Q: The target is a bacterial type II toxin-antitoxin system PemK/MazF family toxin, with the sequence MNDGATDGGGERPAPKGPLPEEKPQRVKPRIIAAPKIRQLYWCDFWRDSQLPEMWKTRPVVVVSYKNALHGPCLVVPTSTDPQDDNRWAYKLSSSVDGQTSWAVCNQPSTIAPSRLSQVRGKIPLVSEADFNEILARLMAWLPKPFDLEK

The starting binder is DEEEDAEMDREFNAYLRELLKSKRLTPYQKEMVRRLIAANEAEERGEISEEEMAEAQAQYMEALPLQYLFAFAWRRLQ

Backbone model:
Amino acid sequence: MNDGATDGGGERPAPKGPLPEEKPQRVKPRIIAAPKIRQLYWCDFWRDSQLPEMWKTRPVVVVSYKNALHGPCLVVPTSTDPQDDNRWAYKLSSSVDGQTSWAVCNQPSTIAPSRLSQVRGKIPLVSEADFNEILARLMAWLPKPFDLEK
Amino acid sequence: DEEEDAEMDREFNAYLRELLKSKRLTPYQKEMVRRLIAANEAEERGEISEEEMAEAQAQYMEALPLQYLFAFAWRRLQ
Repeated sequence: MNDGATDGGGERPAPKGPLPEEKPQRVKPRIIAAPKIRQLYWCDFWRDSQLPEMWKTRPVVVVSYKNALHGPCLVVPTSTDPQDDNRWAYKLSSSVDGQTSWAVCNQPSTIAPSRLSQVRGKIPLVSEADFNEILARLMAWLPKPFDLEK
Repeated sequence: DEEEDAEMDREFNAYLRELLKSKRLTPYQKEMVRRLIAANEAEERGEISEEEMAEAQAQYMEALPLQYLFAFAWRRLQ
């Protein structure tokens, strides 16, 4: 996102065609190893989020397998707001960073691992039971890939 | 456990090869799957840079519909 852009009122360029698109820069990851499935990390979501998109820094559960430190990964965000009206949310069996939390399984995101930072100490894992519940809701929310029958 | 991780890596490559048989994926999507398989195998041999590995993963994740990206993990839990 271009964070220097303001609509300063009186500033205008002359005639325009489309401005050239600029490729964003890679950001060096703060984590040192590739994120692994089931791990929890702090994730810095977009500064230009529009509700109901996720925003702020919040814990996420990694749900993609075999990630590279410099490749994208898939995450499911958590929220500390009660999710009583969201059937796709799952209340985690253990607190995350000392707070009761829900995995919001209808908002998966592809993110760069440079958005991730480690929780202090050992990298936490959601339990296998919690992870099963997260994946079940995610897969029920998405169309099934019918040509990959068991 | 390193043995469990190696087994999961083998299962993931088998899943990717299953995608090549899909009747719903386009030839382009299947090519991105083939590139990821090759990248994973090269990584096992230490014959690929981190940048090349990341590019193969990015192309795969960009090309495939989201449900195919999650299906491996979900099927493993069945």

A: Every structure and binding outcome here is predicted, and none is measured.

Q: The first step swaps a residue in the binder's fourth helix, Trp74Val. How does it rank against the parent, the best design so far?

A: Level with it in predicted binding, so the parent stays. Tryptophan rests against the target's Met139, and the much smaller valine still reaches it. The large ring seems dispensable.

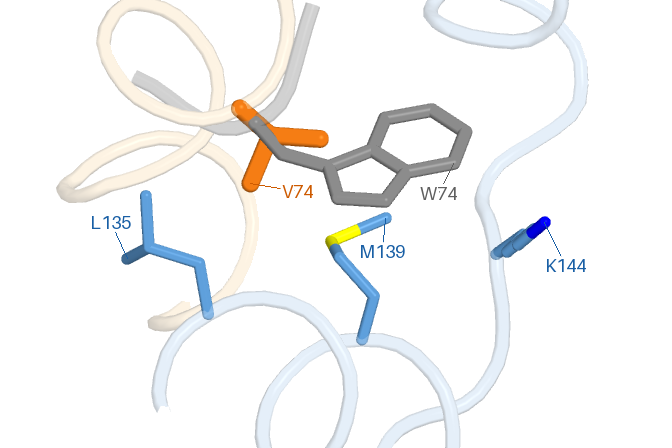
Trp74Val near the target's Leu135, Met139 and Lys144, with the old side chain gray, the new one orange and target residues blue. Each close-up shows one of several predicted models, with close polar atoms joined by dashes; the text follows the consensus of the predictions, so the two can differ.

Q: Does Tyr68Ile, in the same helix, make the binder less effective?

A: Yes, predicted binding is weaker, and the swap is dropped. Tyrosine lies against the target's Pro145 and Leu148 and hydrogen-bonds to its Asp147. Isoleucine, with no polar group, touches only the target's Phe146, and the binder's Ser22 and Arg24 also lose contacts with Asp147. The tyrosine probably helps organize this patch.

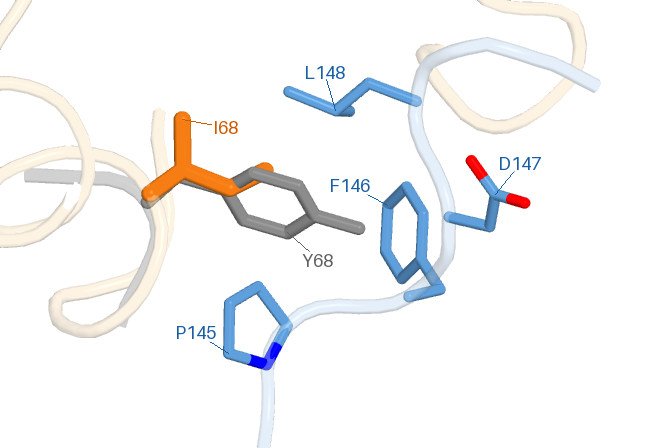
Tyr68Ile beside the target's Pro145, Phe146, Asp147 and Leu148.

Q: Is Arg24Gln, in the loop after the first helix, likely to hurt the interaction?

A: No, predicted binding stays about the same, and the parent stands. Glutamine gives up arginine's contact with the target's Phe146 but still touches its Asp147 and keeps the backbone hydrogen bond there. The positive charge appears unnecessary.

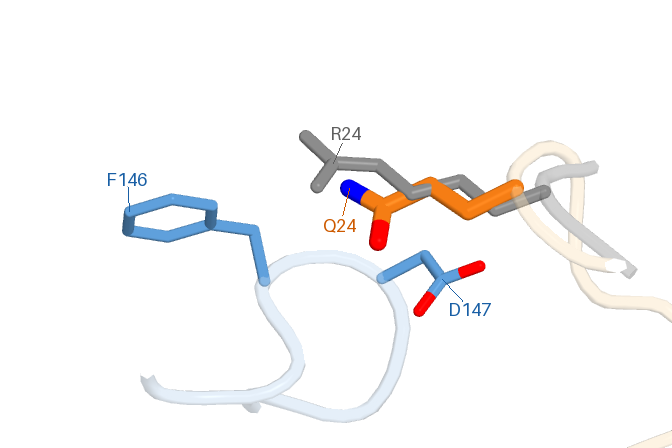
Arg24Gln next to the target's Phe146 and Asp147.

Q: Would Phe70Leu, in the fourth helix, be a gain or a loss?

A: A large predicted gain, and this becomes the parent. Phenylalanine sits among the target's Leu74, Leu138, Met139 and Leu142. Leucine trades Leu142 for the target's Val63, and the binder's Leu77 now reaches the target's Phe131, though a salt bridge from the binder's Asp9 to the target's Lys66 goes. The smaller, branched side chain may fit this hydrophobic pocket better than a rigid ring.

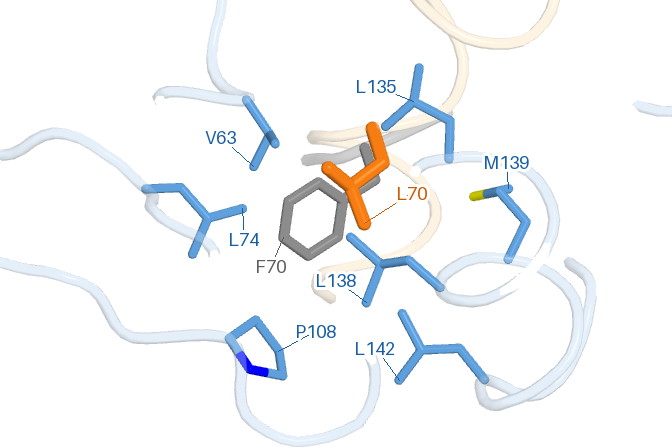
Phe70Leu among target residues including Val63, Leu74, Leu138, Met139 and Leu142.

Q: Does Phe12Leu/Ala54Ile/Ala58Gly, in the first and third helices, improve binding?

A: No, it makes predicted binding worse and is set aside. Leu12 keeps the target's Lys66 but loses Tyr65. Ile54 adds the target's Gly71 to His70, while Gly58 hardly reaches the target's Pro72, which alanine rested on. Contacts elsewhere shift both ways. Thinner packing and glycine's helix-loosening tendency could contribute, but no swap can be singled out.

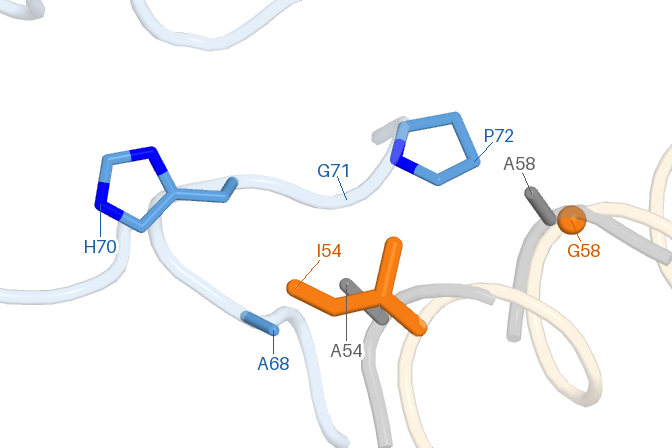
Ala54Ile and Ala58Gly near the target's Ala68, His70, Gly71 and Pro72.

Q: Does Leu19Phe, in the first helix, disrupt association with the target?

A: Yes, association is predicted to weaken, so leucine stays. It touches the target's Leu148, whereas phenylalanine finds no lasting contact. The binder's Tyr15 also loses Leu148, and its Tyr68 loses the hydrogen bond to the target's Asp147. The ring may be too bulky for this stretch of target loop to settle beside it.

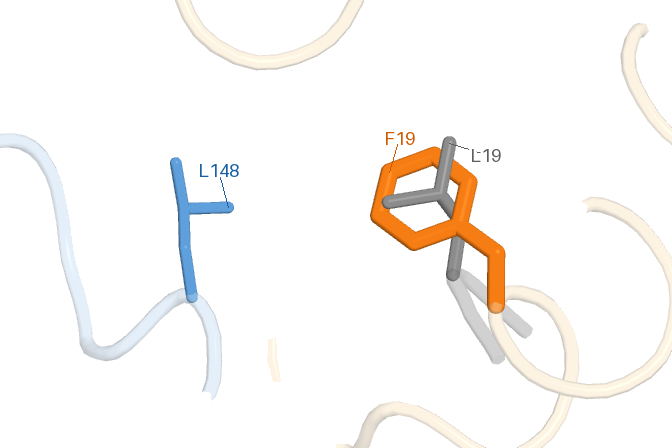
Leu19Phe with the target's Leu148.

Q: Where does Tyr15Met, one turn earlier, rank against the parent?

A: Below it in predicted binding, and it is not kept. Tyrosine touches the target's Leu148, while methionine has no consistent partner, and the binder's Leu77 slips from the target's Phe131. A flexible chain may support this region less well than a ring.

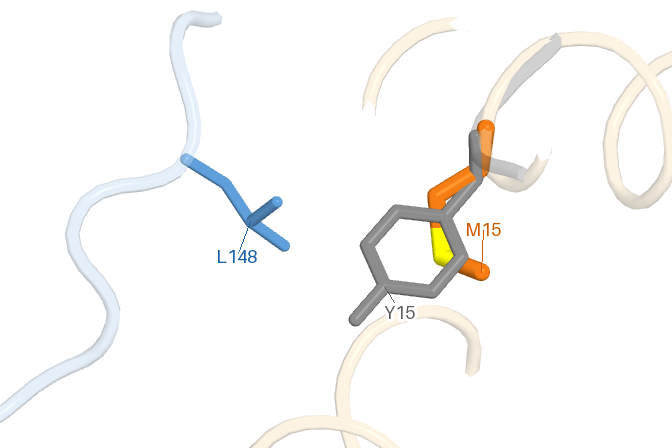
Tyr15Met with the target's Leu148.

Q: Does Tyr68Arg/Leu70Phe/Ala73Ile, all in the fourth helix, make the binder less effective?

A: Yes, far less in the prediction, and it is discarded. No reliable bound arrangement emerges, so the new contacts are unknown. The swaps remove the tyrosine that bonds to the target's Asp147, undo the favorable leucine and enlarge an alanine that grazes the target's Ile37, Phe131 and Leu135. The starting design has Phe70 too, so that swap alone is unlikely to explain the collapse.

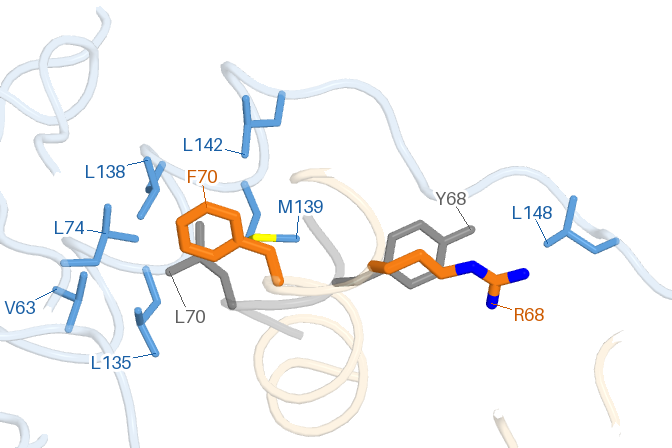
Leu70Phe and Tyr68Arg with target residues including Val63, Leu74, Leu138, Met139 and Leu148.

Q: Is Glu2Ala, at the start of the first helix, likely to hurt?

A: No, the predicted interaction is essentially unchanged, and the parent remains. Neither side chain engages the target, which probably explains why the lost charge matters so little.

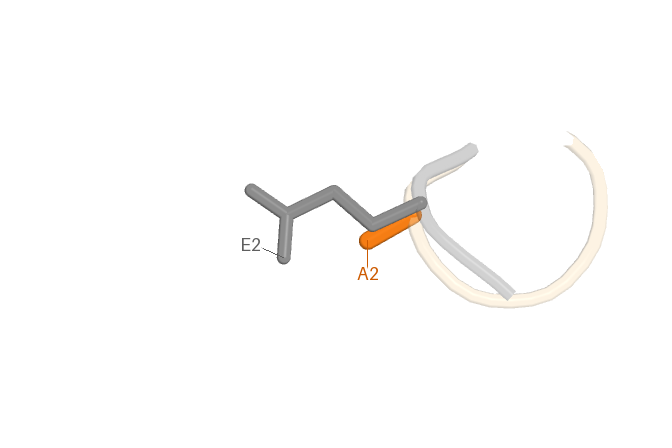
Glu2Ala, with no target residue near enough to draw.

Q: Is Tyr15Asp/Ala58Arg/Phe72Met, spread over three helices, a gain or a loss?

A: A large predicted loss, so none of it carries forward. In the parent, these positions meet the target's Leu148, Pro72 and Tyr65, respectively. The variant cannot be placed on the target with confidence. Putting charges against nonpolar surfaces is a plausible cause, as is losing aromatic rings, but the effects cannot be separated.

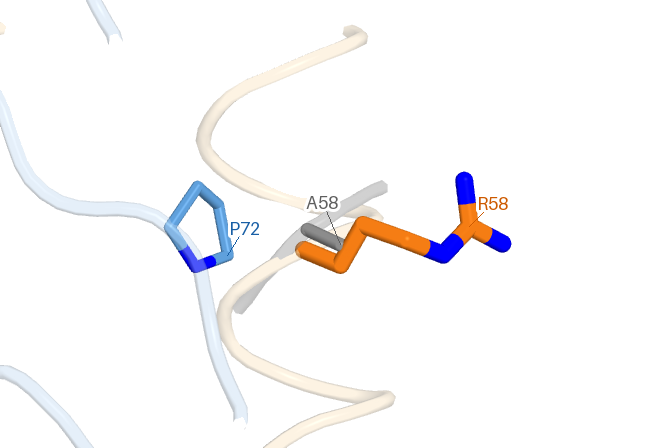
Ala58Arg beside the target's Pro72.

Q: Does Met61Gln, in the third helix, improve binding?

A: No, predicted binding gets worse, and methionine stays. It lies across the target's Pro72, Cys73 and Leu74. Glutamine keeps only Pro72, adding a hydrogen bond to its backbone, and the binder's Tyr15 loses the target's Leu148. The polar bond apparently cannot repay the lost hydrophobic contact.

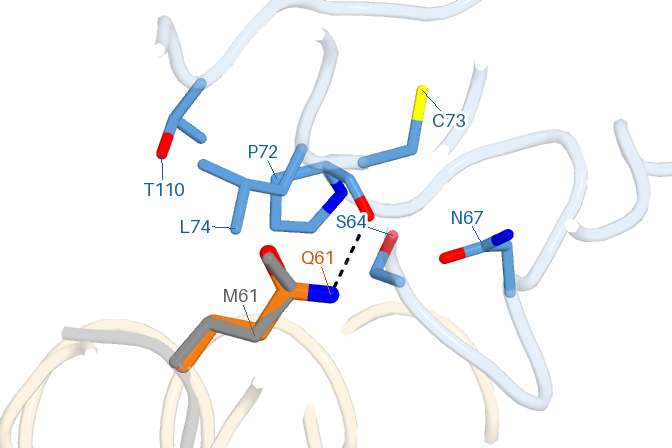
Met61Gln near target residues including Pro72, Cys73 and Leu74.

Q: Does Asn40Ala, in the second helix, disrupt association?

A: No, predicted association is about the same, and the parent is retained. Asparagine touches the target's Lys66 and alanine falls short, so that contact seems to contribute little.

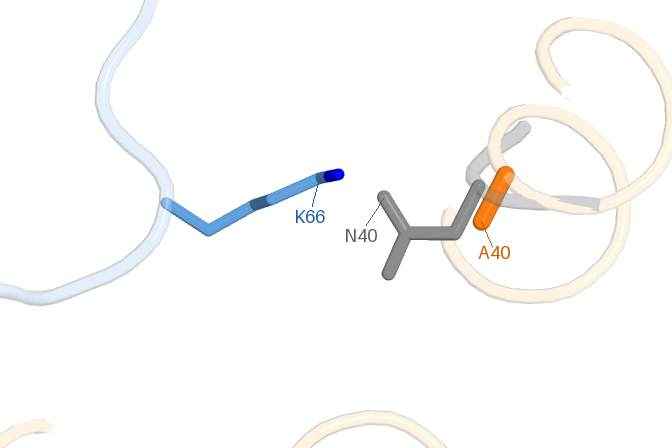
Asn40Ala near the target's Lys66.

Q: How does Arg24Leu, back in the binder's loop, rank against the parent?

A: Level in predicted binding, so arginine stays. Leucine touches the target's Pro145 instead of Phe146, still meets its Asp147 and makes a backbone hydrogen bond to it. With arginine, glutamine and leucine all comparable, the loop's placement probably matters more than this side chain.

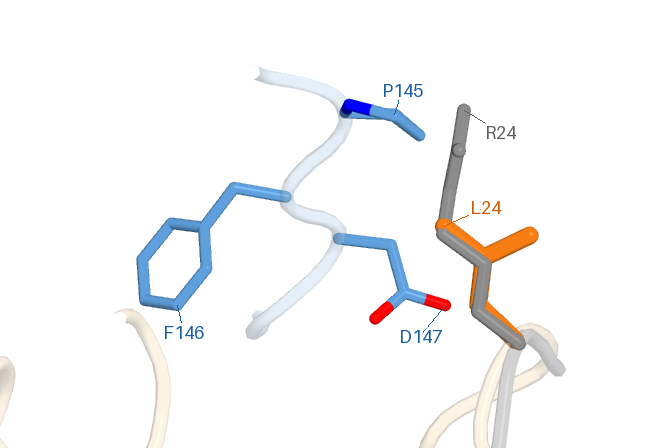
Arg24Leu beside the target's Pro145, Phe146 and Asp147.

Q: Does Met61Leu/Ala71Leu/Trp74Tyr, in the third and fourth helices, make the binder less effective?

A: No, it is predicted to be more effective and becomes the parent. Leu61 keeps the target's Pro72 and Leu74 but not Cys73. Tyr74 meets the target's Leu135, Ala136 and Met139, just as tryptophan does in the outgoing parent. Ala71 only skims the target's Leu148, whereas Leu71 nestles against it and Pro145.

Elsewhere, the binder's Leu69 replaces its Leu70 against the target's Leu74, the binder's Tyr15 loses Leu148, and its Gln67 loses a hydrogen bond to the backbone of the target's Pro143. Filling the space at position 71 is an appealing explanation, but the credit belongs to the three swaps together.

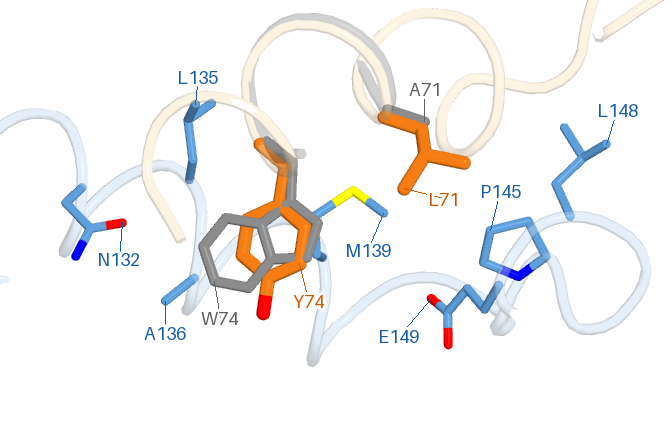
Trp74Tyr and Ala71Leu with target residues including Leu135, Ala136, Met139, Pro145 and Leu148.

Q: Is Leu77Ala, near the end of the fourth helix, likely to hurt?

A: No, predicted binding holds about steady, and the parent is unchanged. Leucine touches the target's Phe131 and Asn132, and alanine keeps only Asn132. Reaching Phe131 seems optional.

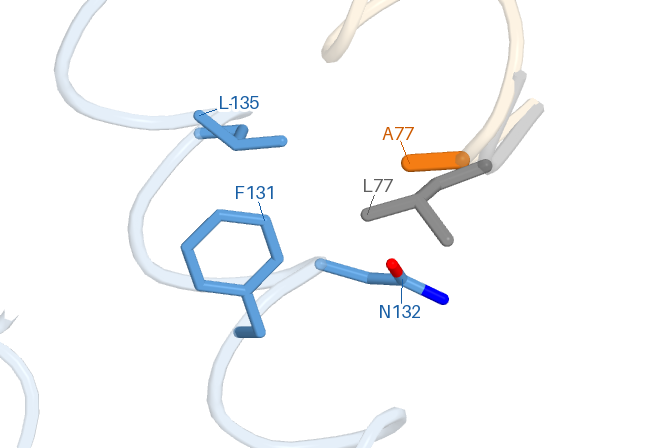
Leu77Ala near the target's Phe131, Asn132 and Leu135.

Q: Would Ala58Leu/Leu61Trp/Leu70Pro, in the third and fourth helices, be a gain or a loss?

A: A large predicted loss, and it is dropped. The prediction yields no trustworthy complex. In the parent, Ala58 and Leu61 both meet the target's Pro72, so enlarging them may crowd it. Proline replaces the leucine against the target's Val63 and Leu138 and, lacking a backbone NH, may distort the helix. Any of these could contribute.

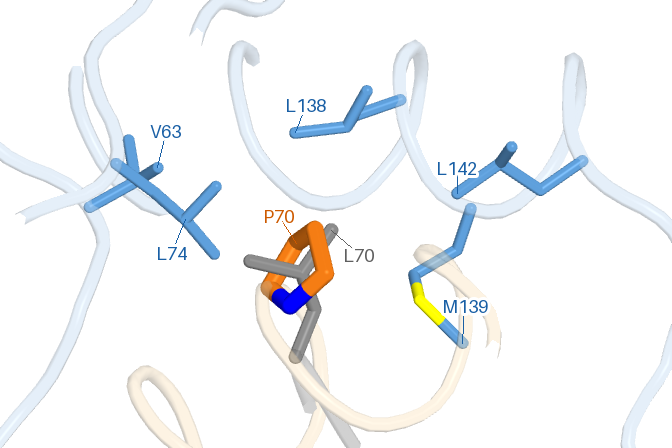
Leu70Pro, with the variant overlaid on the parent's pose, near the target's Val63, Leu74, Leu138, Met139 and Leu142.

Q: Does Leu36Lys, in the second helix, improve binding?

A: Yes, predicted binding improves, and this becomes the parent. Leucine makes no sustained contact, while lysine hydrogen-bonds to the backbone of the target's Lys66. The binder's Gln57 moves its hydrogen bond from that backbone to the target's Asn67, and the binder's Leu61 reaches the target's Cys73. The binder's Asn40 loses Lys66, and its Asp9 loses a backbone hydrogen bond to the target's Tyr65. A long side chain that donates hydrogen bonds seems to suit this polar loop, though the gain may also reflect the rearrangement.

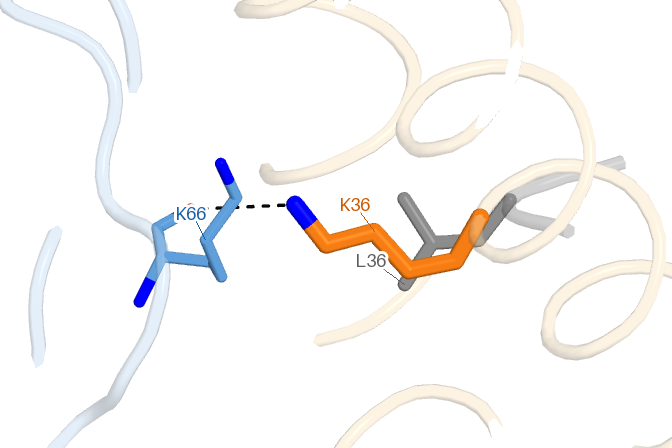
Leu36Lys beside the target's Lys66.

Q: Which design is best overall?

A: This last parent, which carries Leu36Lys/Met61Leu/Phe70Leu/Ala71Leu/Trp74Tyr. It is predicted to bind far better than the start, with a confidently modelled interface.

Its sequence is DEEEDAEMDREFNAYLRELLKSKRLTPYQKEMVRRKIAANEAEERGEISEEEMAEAQAQYLEALPLQYLLLFAYRRLQ

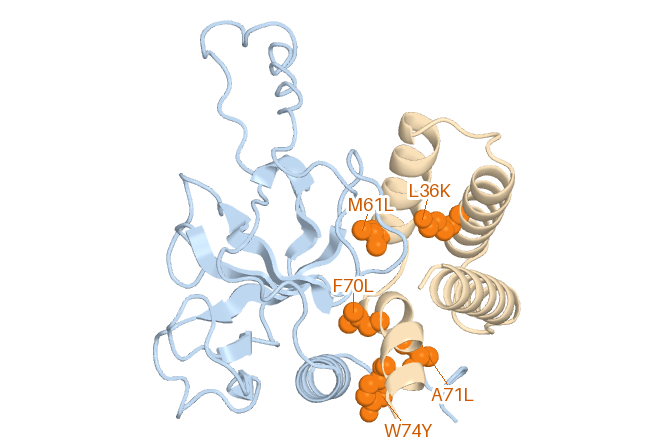
The final complex, with the target pale blue, the binder pale orange and side chains that differ from the start as orange spheres.

Q: What does this target want from a binder?

A: The predictions favor a closely fitted hydrophobic core bordered by polar contacts. Binder position 70 does much better with leucine than phenylalanine, facing the target's Val63, Leu74 and Leu138. Position 61 favors a nonpolar chain such as methionine or leucine against the target's Pro72 and Cys73. Leu71, against the target's Met139, Pro145 and Leu148, is favored as part of a group with Leu61 and Tyr74.

Along the target's C-terminal loop, the predictions favor binder Tyr68 for its ring and its hydrogen bond to Asp147, and Leu19 against Leu148. Binder Tyr15 also beats methionine, although its own target contact is absent from the final design. At the target's Lys66, binder Lys36 is favored for reaching the backbone, while binder Asp9 and Glu43 form salt bridges with the side chain. The binder's Phe12 and Phe72 cover the target's Tyr65, and its Ala58 meets the target's Pro72, but none of these three is varied alone.

Binder positions 2, 24, 40, 74 and 77 tolerate the single swaps tried. The predictions argue against a ring at 19 or 70, glutamine at 61 and isoleucine at 68. They also disfavor, though only in combinations, charges facing the nonpolar patches, added bulk around the target's Pro72 and proline in the binder's fourth helix.